# Substitutions in an antibody Fv against a HEPN domain-containing protein

The target is a HEPN domain-containing protein, possibly a single domain of it: MASQRTCDAVIIAGRMSKANEFFDAAGHLGDEMPNAAGDLYVDAGVAASDVICCLRLGVHSNTGNHAEAAALLKRADSGSERHLNTLLNLKNKAAYTHQHLTSAELKRMTRAAQHLVEAARLALASRG

The starting antibody Fv is: VH: QVQLQESGPGLVKPSQTLSLTCSFSGFSSSTSFMEVGWIRQPSGKGLEWLAYIDWDDEKFYNPSLKSRLTISKDTSKNQVSLKITSVTAADTAVYFCARENLWGSAYWGQGTLVTVSS VL: DIQMTQSTSSLSASVGDRVTITCRASQRIIHGPAWYQQKPGKAVKLLIYYTSKLESGVPSRFSGSGSGTDYTLTISSLQQEDFATYFCQQYLMDTYTFGQGTKLEIK

Predicted complex (target, then binder):
């Protein structure tokens, strides 16, 4: 599959809608289901990253490779890359170790995802 | 159970630095250091968030006051401190510390009154 | 930065009344606000968080609702102990913002 895809208004709107939905769902799960909430924060952040990349570069990552997605976001909005890296690094802990996300780690994911979703929303609102 | 208590000077003269300390307990040894913050309330007025510090020493400040605020922690004493420089009468308020949660803060101290007066 | 506006500074009501207190965000928010109760001489008490989730130990007559920019705290049958000042609060982008407060007074 191609590492990047071109964007249109339907793709951008769909990704923004999913970013909002996943972020909201993760907040509702909260500390009671930290691994599930964390996964949804990652999904929100990735969808938001796709919006930012679409609006700034005209393409988005196919999300098959986390490093490639982060590198593309850095080109689109360098201030956002660190937030996506936070989400992806903590997802790796949750997916590939026996340890559960702590309350502190989940708060970090919440902050990172909120920054990305807000950056996507602002980029969309300023679209020309 | 989490408990927080503020202590402060009571009276501070204008242009001096106001120093406040929040002492807290009820954090288990298996629990990460909780995020603790400061809120103030002038007499008859609303609540105003000032600052928070997290377990990794990352600091967050009210943007309108940031240049005058310094928050810090001493984990060996379970204390969080706030300094406000160059105080005026506008800084007269009851000061609260609270354990912060992004969605809402359940644990507050009782507050300590600080008066800025000549 | 987000602003939270409680347009009503005070309300008068009687015991048994249904009371609604409003809070408006200056921009659309998703996870929504917390609501606090403050009485003179008492610690600030969290009632509602994340728009509508009831804090443990808070009576079920308290509820929260809203979406987008418009949020409410509702007391379904006002009790004597509910006369207090109520604040909404929102977290966004590393900052916390309180509404101005709504004082609920006995009629």

Numbering is sequential along each chain rather than following an antibody scheme. Antibody residues carry VH or VL, and unlabelled residues belong to the target. All structures and outcomes here are computed, and none has been checked by experiment.

The site is largely helical. VH faces a basic stretch, where VH E35 and VH D54 form salt bridges with R111, and VH D56 pairs with R108. CDR-L3 continues along this stretch to Q114, H115 and E118, while CDR-L1 and CDR-L2 cover N20, F23, D24, G27 and H28. Each variant is built on the current lead, initially the starting Fv.

## VL G32W and VL Y91L

With VL G32W and VL Y91L, the modelled interaction gets much weaker. In the lead, VL G32 in CDR-L1 makes no stable target contact, while VL Y91 in CDR-L3 rests against R111 and Q114. The variant cannot be placed reliably on the target, so crowding by tryptophan and loss of the tyrosine ring are only possible causes.

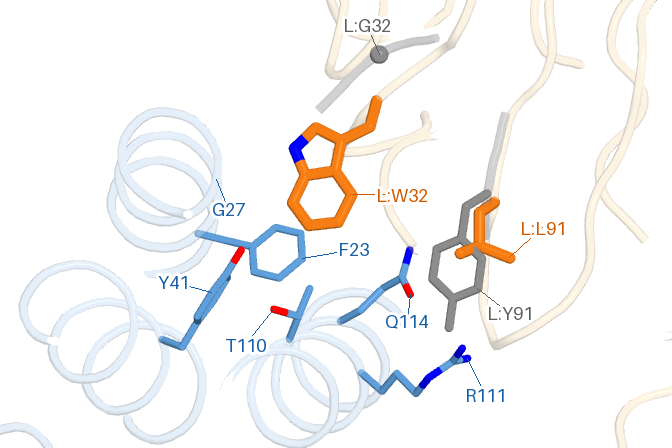
VL G32W and VL Y91L near F23, Y41, R111 and Q114, with old side chains gray, new ones orange and target residues blue. Dashes in these pictures mark polar contacts in a single prediction; the text follows the consensus of the predictions, so the two can differ.

## VH S29L and VL I30Y

Pairing VH S29L with VL I30Y is predicted to be very harmful. VH position 29, in CDR-H1, has no lasting target contact before or after. VL I30 lies against N20, F23 and D24, and the tyrosine loses N20.

Elsewhere, VH F33 replaces VH W55 against A104, and hydrogen bonds appear from VL H31 to Y41 and from VL Y96 to R111. However, VH D54 loses its salt bridge to R111, and VL Y91 leaves Q114. The interface seems to shift, but these mixed changes do not explain so large a setback.

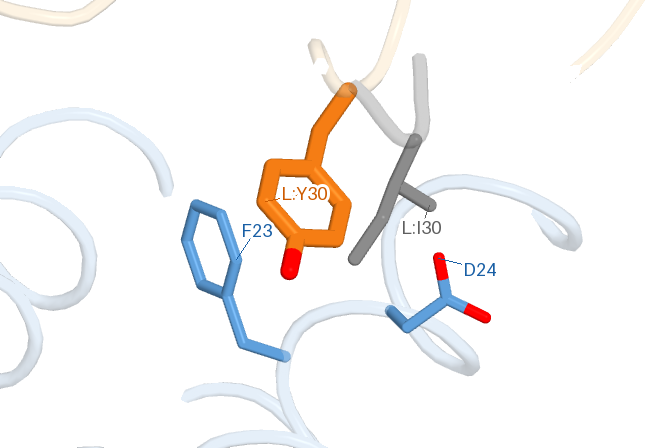
VL I30Y beside F23 and D24, with the old binder superimposed on the new pose.

## VH W55M and VL M93Y

VH W55M with VL M93Y greatly weakens the modelled interaction. VH W55 in CDR-H2 covers A104 and R108. VL M93 touches H115 and E118 while its backbone hydrogen-bonds to Q114. No dependable pose emerges, but methionine lacks tryptophan's broad face, and a rigid tyrosine may fit poorly where a flexible chain sits.

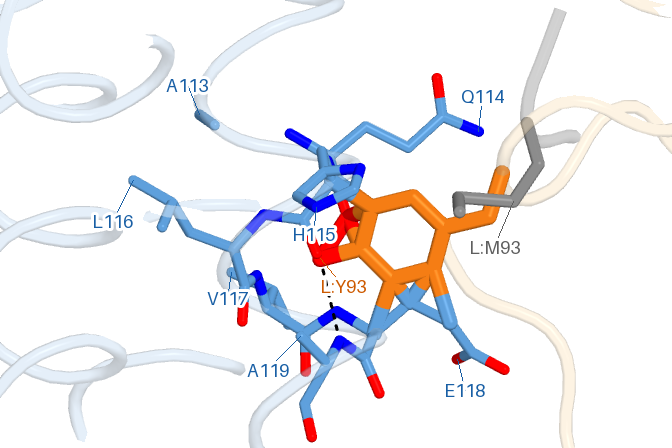
VL M93Y with Q114, H115 and E118.

## VH F60E and VL Y50D

Introducing VH F60E and VL Y50D is predicted to do severe harm. VH F60 lies against R111, while VL Y50 in CDR-L2 hydrogen-bonds to the side chain and backbone of D24 and contacts G27 and H28. The new contacts are uncertain. Both rings are gone, and the aspartate may be repelled by D24.

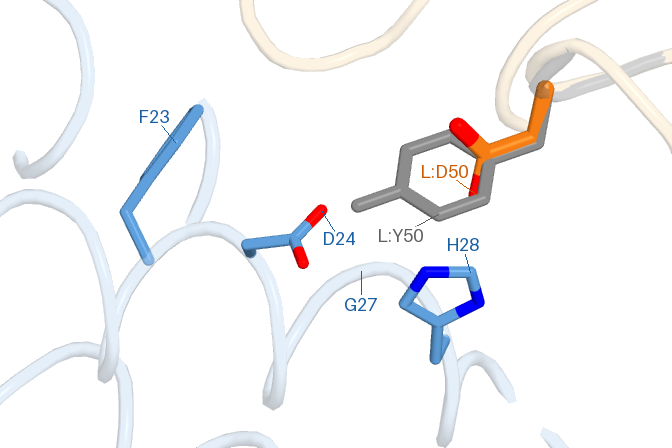
VL Y50D near D24, G27 and H28, overlaid on the lead's pose.

## VL K53T and VL M93H

The modelled interaction is far weaker with VL K53T and VL M93H. VL K53 leans on H28 and hydrogen-bonds to its backbone, which a short threonine may not reach. Histidine puts a polar ring where methionine meets H115 and E118. Without a trustworthy pose, neither explanation can be confirmed.

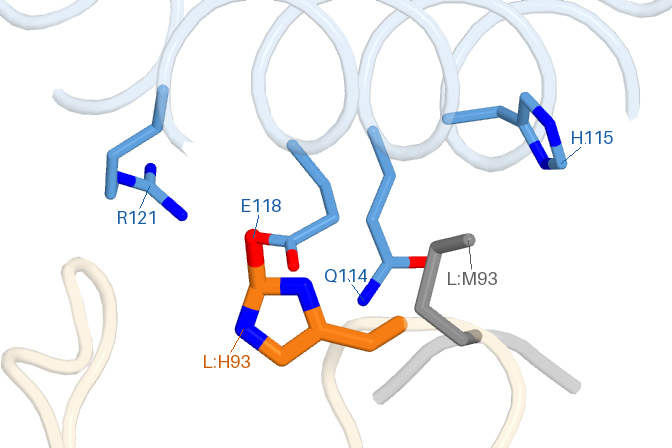
VL M93H among Q114, H115, E118 and R121.

## VH D56Q and VH W103L

Together, VH D56Q and VH W103L are predicted to be highly harmful. Glutamine removes the charge that pairs with R108, and leucine shrinks the CDR-H3 side chain touching T110. Either loss could matter, though the variant's placement is unresolved.

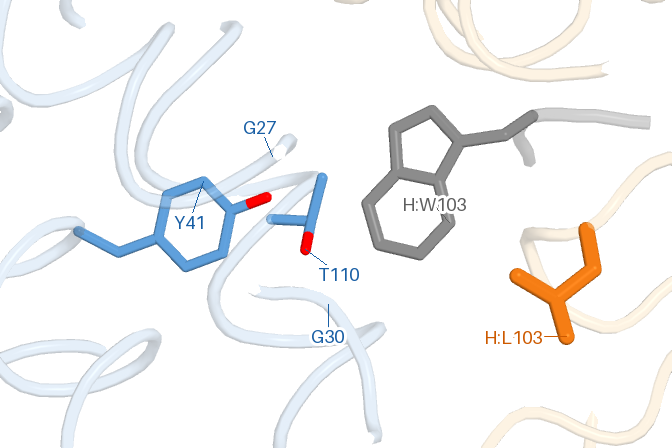
VH W103L near G27, G30, Y41 and T110, overlaid on the lead's pose.

## VH N101E and VL H31K

Combining VH N101E and VL H31K makes the modelled interaction much weaker. VH N101 only grazes K107, as VL H31 does F23. These faint contacts do not explain the result, and the variant yields no reliable structure to inspect.

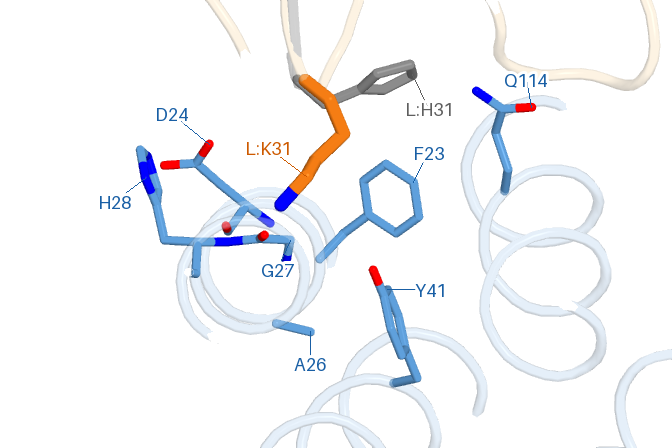
VL H31K near F23, D24 and Y41, overlaid on the lead's pose.

## VH W55L and VL Y91E

For VH W55L with VL Y91E, predicted binding drops sharply. The pair removes the aromatic surfaces that meet A104 and R108 on the VH side and R111 and Q114 on the VL side. No clear pose remains, and any attraction between glutamate and R111 apparently fails to compensate.

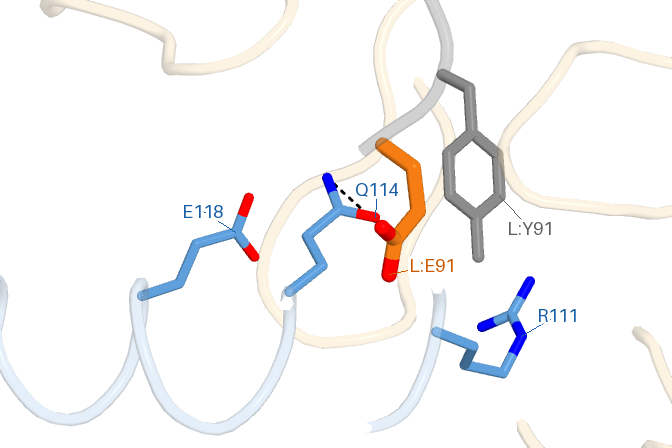
VL Y91E with R111, Q114 and E118.

## VL I30V and VL D94N

VL I30V and VL D94N leave the modelled interaction far weaker. Valine trims a methyl group from the side chain facing N20, F23 and D24. Asparagine neutralizes VL D94, which touches and hydrogen-bonds to H115. The new geometry is unknown, but close packing or negative charge may matter here.

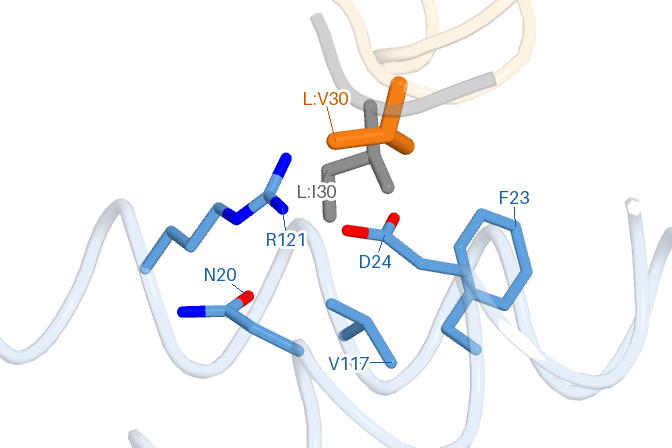
VL I30V beside N20, F23 and D24.

## VH F60D and VL Y91T

The variant carrying VH F60D and VL Y91T is predicted to bind much more weakly. Both original rings contact R111, and VL Y91 also meets Q114. Although the variant has no settled pose, short polar side chains plausibly cover the long arginine less well.

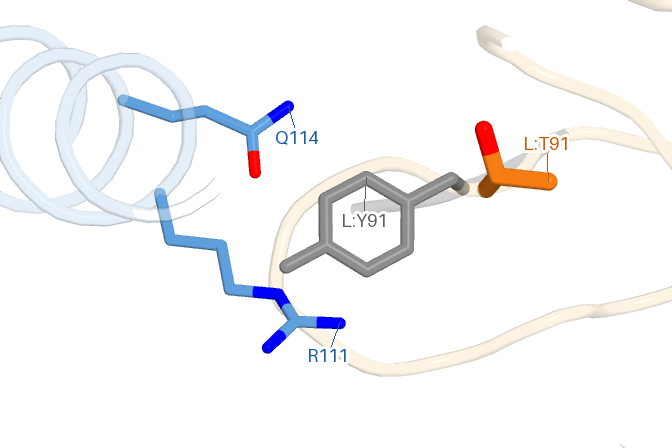
VL Y91T near R111 and Q114, overlaid on the lead's pose.

## VL Y50H and VL L92I

Substituting VL Y50H and VL L92I is predicted to be very harmful. Histidine may be too short to reproduce the tyrosine's hydrogen bonds to D24. Isoleucine branches closer to the backbone than leucine, which could disturb CDR-L3 where it meets Q114. The modelled complex is too uncertain to tell.

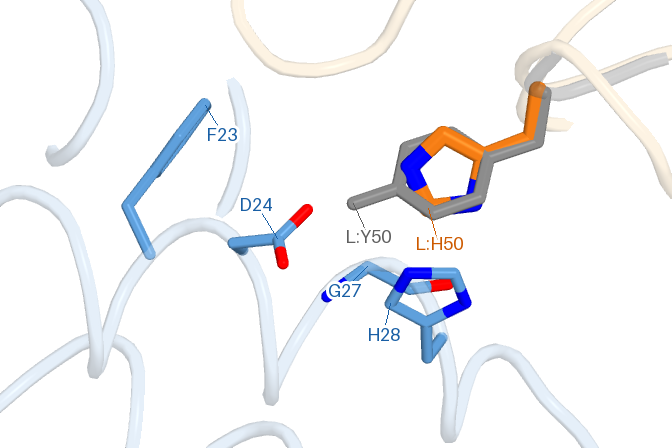
VL Y50H near D24, G27 and H28, overlaid on the lead's pose.

## VL Y91E and VL L92V

With VL Y91E and VL L92V, the modelled interaction weakens greatly, so the starting Fv remains the current lead. Both original residues contact Q114, and the tyrosine also meets R111. The smaller replacements may leave this surface poorly covered, though their contacts cannot be assigned.

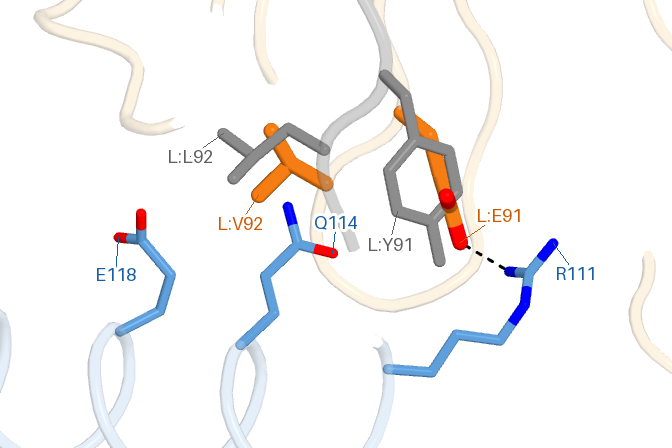
VL Y91E and VL L92V with R111, Q114 and E118.

## VH W103Y and VL M93L

With VH W103Y and VL M93L, the modelled interaction gets stronger, and this variant becomes the current lead. VH Y103 gives up the T110 contact without finding a stable replacement. VL L93 keeps the backbone hydrogen bond to Q114 and the packing against H115 and E118. The less flexible leucine may suit that spot, but the contacts do not explain the gain, and neither substitution can be credited alone.

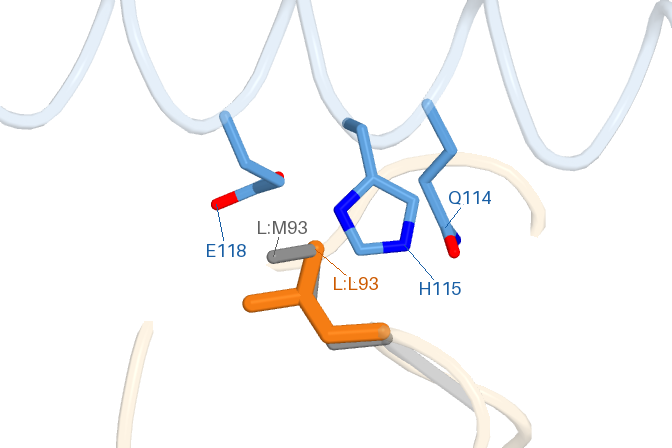
VL M93L with Q114, H115 and E118.

## VL Y91F and VL L92F

Adding VL Y91F and VL L92F is predicted to be helpful, and both are kept. In the preceding lead, VL Y91 touches Q114 and bonds to it through the backbone, whereas VL F91 lies against K107 and R111. VL L92 contacts Q114 and E118, and VL F92 retains only E118.

VH adjusts as well. VH M34 gains S103 and A104, VH D54 moves its salt bridge from R111 to R108, and VH L102 leaves T110 and R111. A ring without the hydroxyl may sit better along the lysine and arginine chains, although the benefit belongs to the pair.

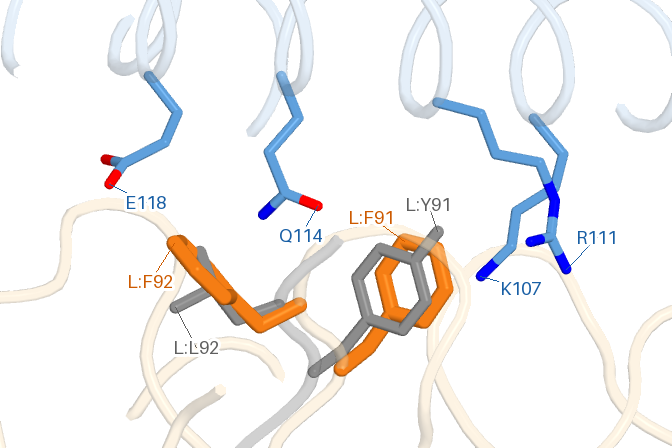
VL Y91F and VL L92F with K107, R111, Q114 and E118.

## The resulting Fv

The best design carries VH W103Y, VL Y91F, VL L92F and VL M93L: VH: QVQLQESGPGLVKPSQTLSLTCSFSGFSSSTSFMEVGWIRQPSGKGLEWLAYIDWDDEKFYNPSLKSRLTISKDTSKNQVSLKITSVTAADTAVYFCARENLYGSAYWGQGTLVTVSS VL: DIQMTQSTSSLSASVGDRVTITCRASQRIIHGPAWYQQKPGKAVKLLIYYTSKLESGVPSRFSGSGSGTDYTLTISSLQQEDFATYFCQQFFLDTYTFGQGTKLEIK

Its modelled interaction is far stronger than the starting Fv's, and its interface is predicted with confidence. In this complex, VH Y103 touches G30 and hydrogen-bonds to D31 in a target loop.

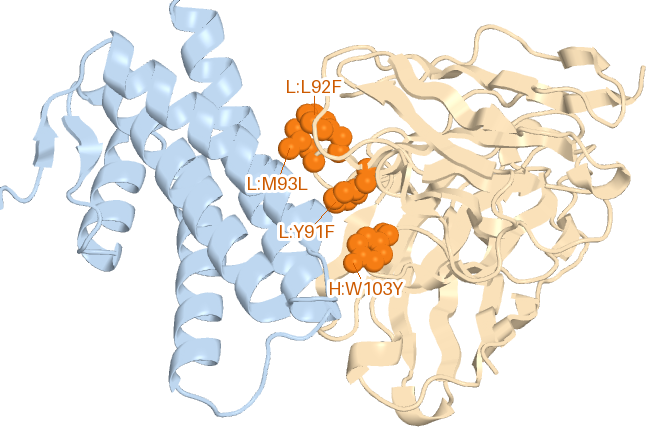
The final complex, with the target pale blue, the binder pale orange and side chains that differ from the start as orange spheres.

## What this target wants

The predictions favor acidic side chains facing the basic helix: VH E100 at K107, VH D54 and VH D56 at R108, and VH E35 and VL D94 at R111. They favor aromatic packing alongside, with VH W55 on A104, VH F60 on R111 and VL F91 on K107 and R111. Farther along, hydrophobic VL F92 meets E118, and aliphatic VL L93 covers Q114, H115 and E118.

From N20 to D31, the favored arrangement combines nonpolar VL I30 and VH L102, the ring of VL Y50, and hydrogen bonds from VL H31, VL K53 and VH Y103.

The predictions argue against replacing interface aromatics with smaller or acidic residues, even beside arginine. They also disfavor rings at VL positions 30, 32 and 93, and neutralizing VH D56 or VL D94. Because every substitution comes in a pair, these preferences at single positions remain inferences.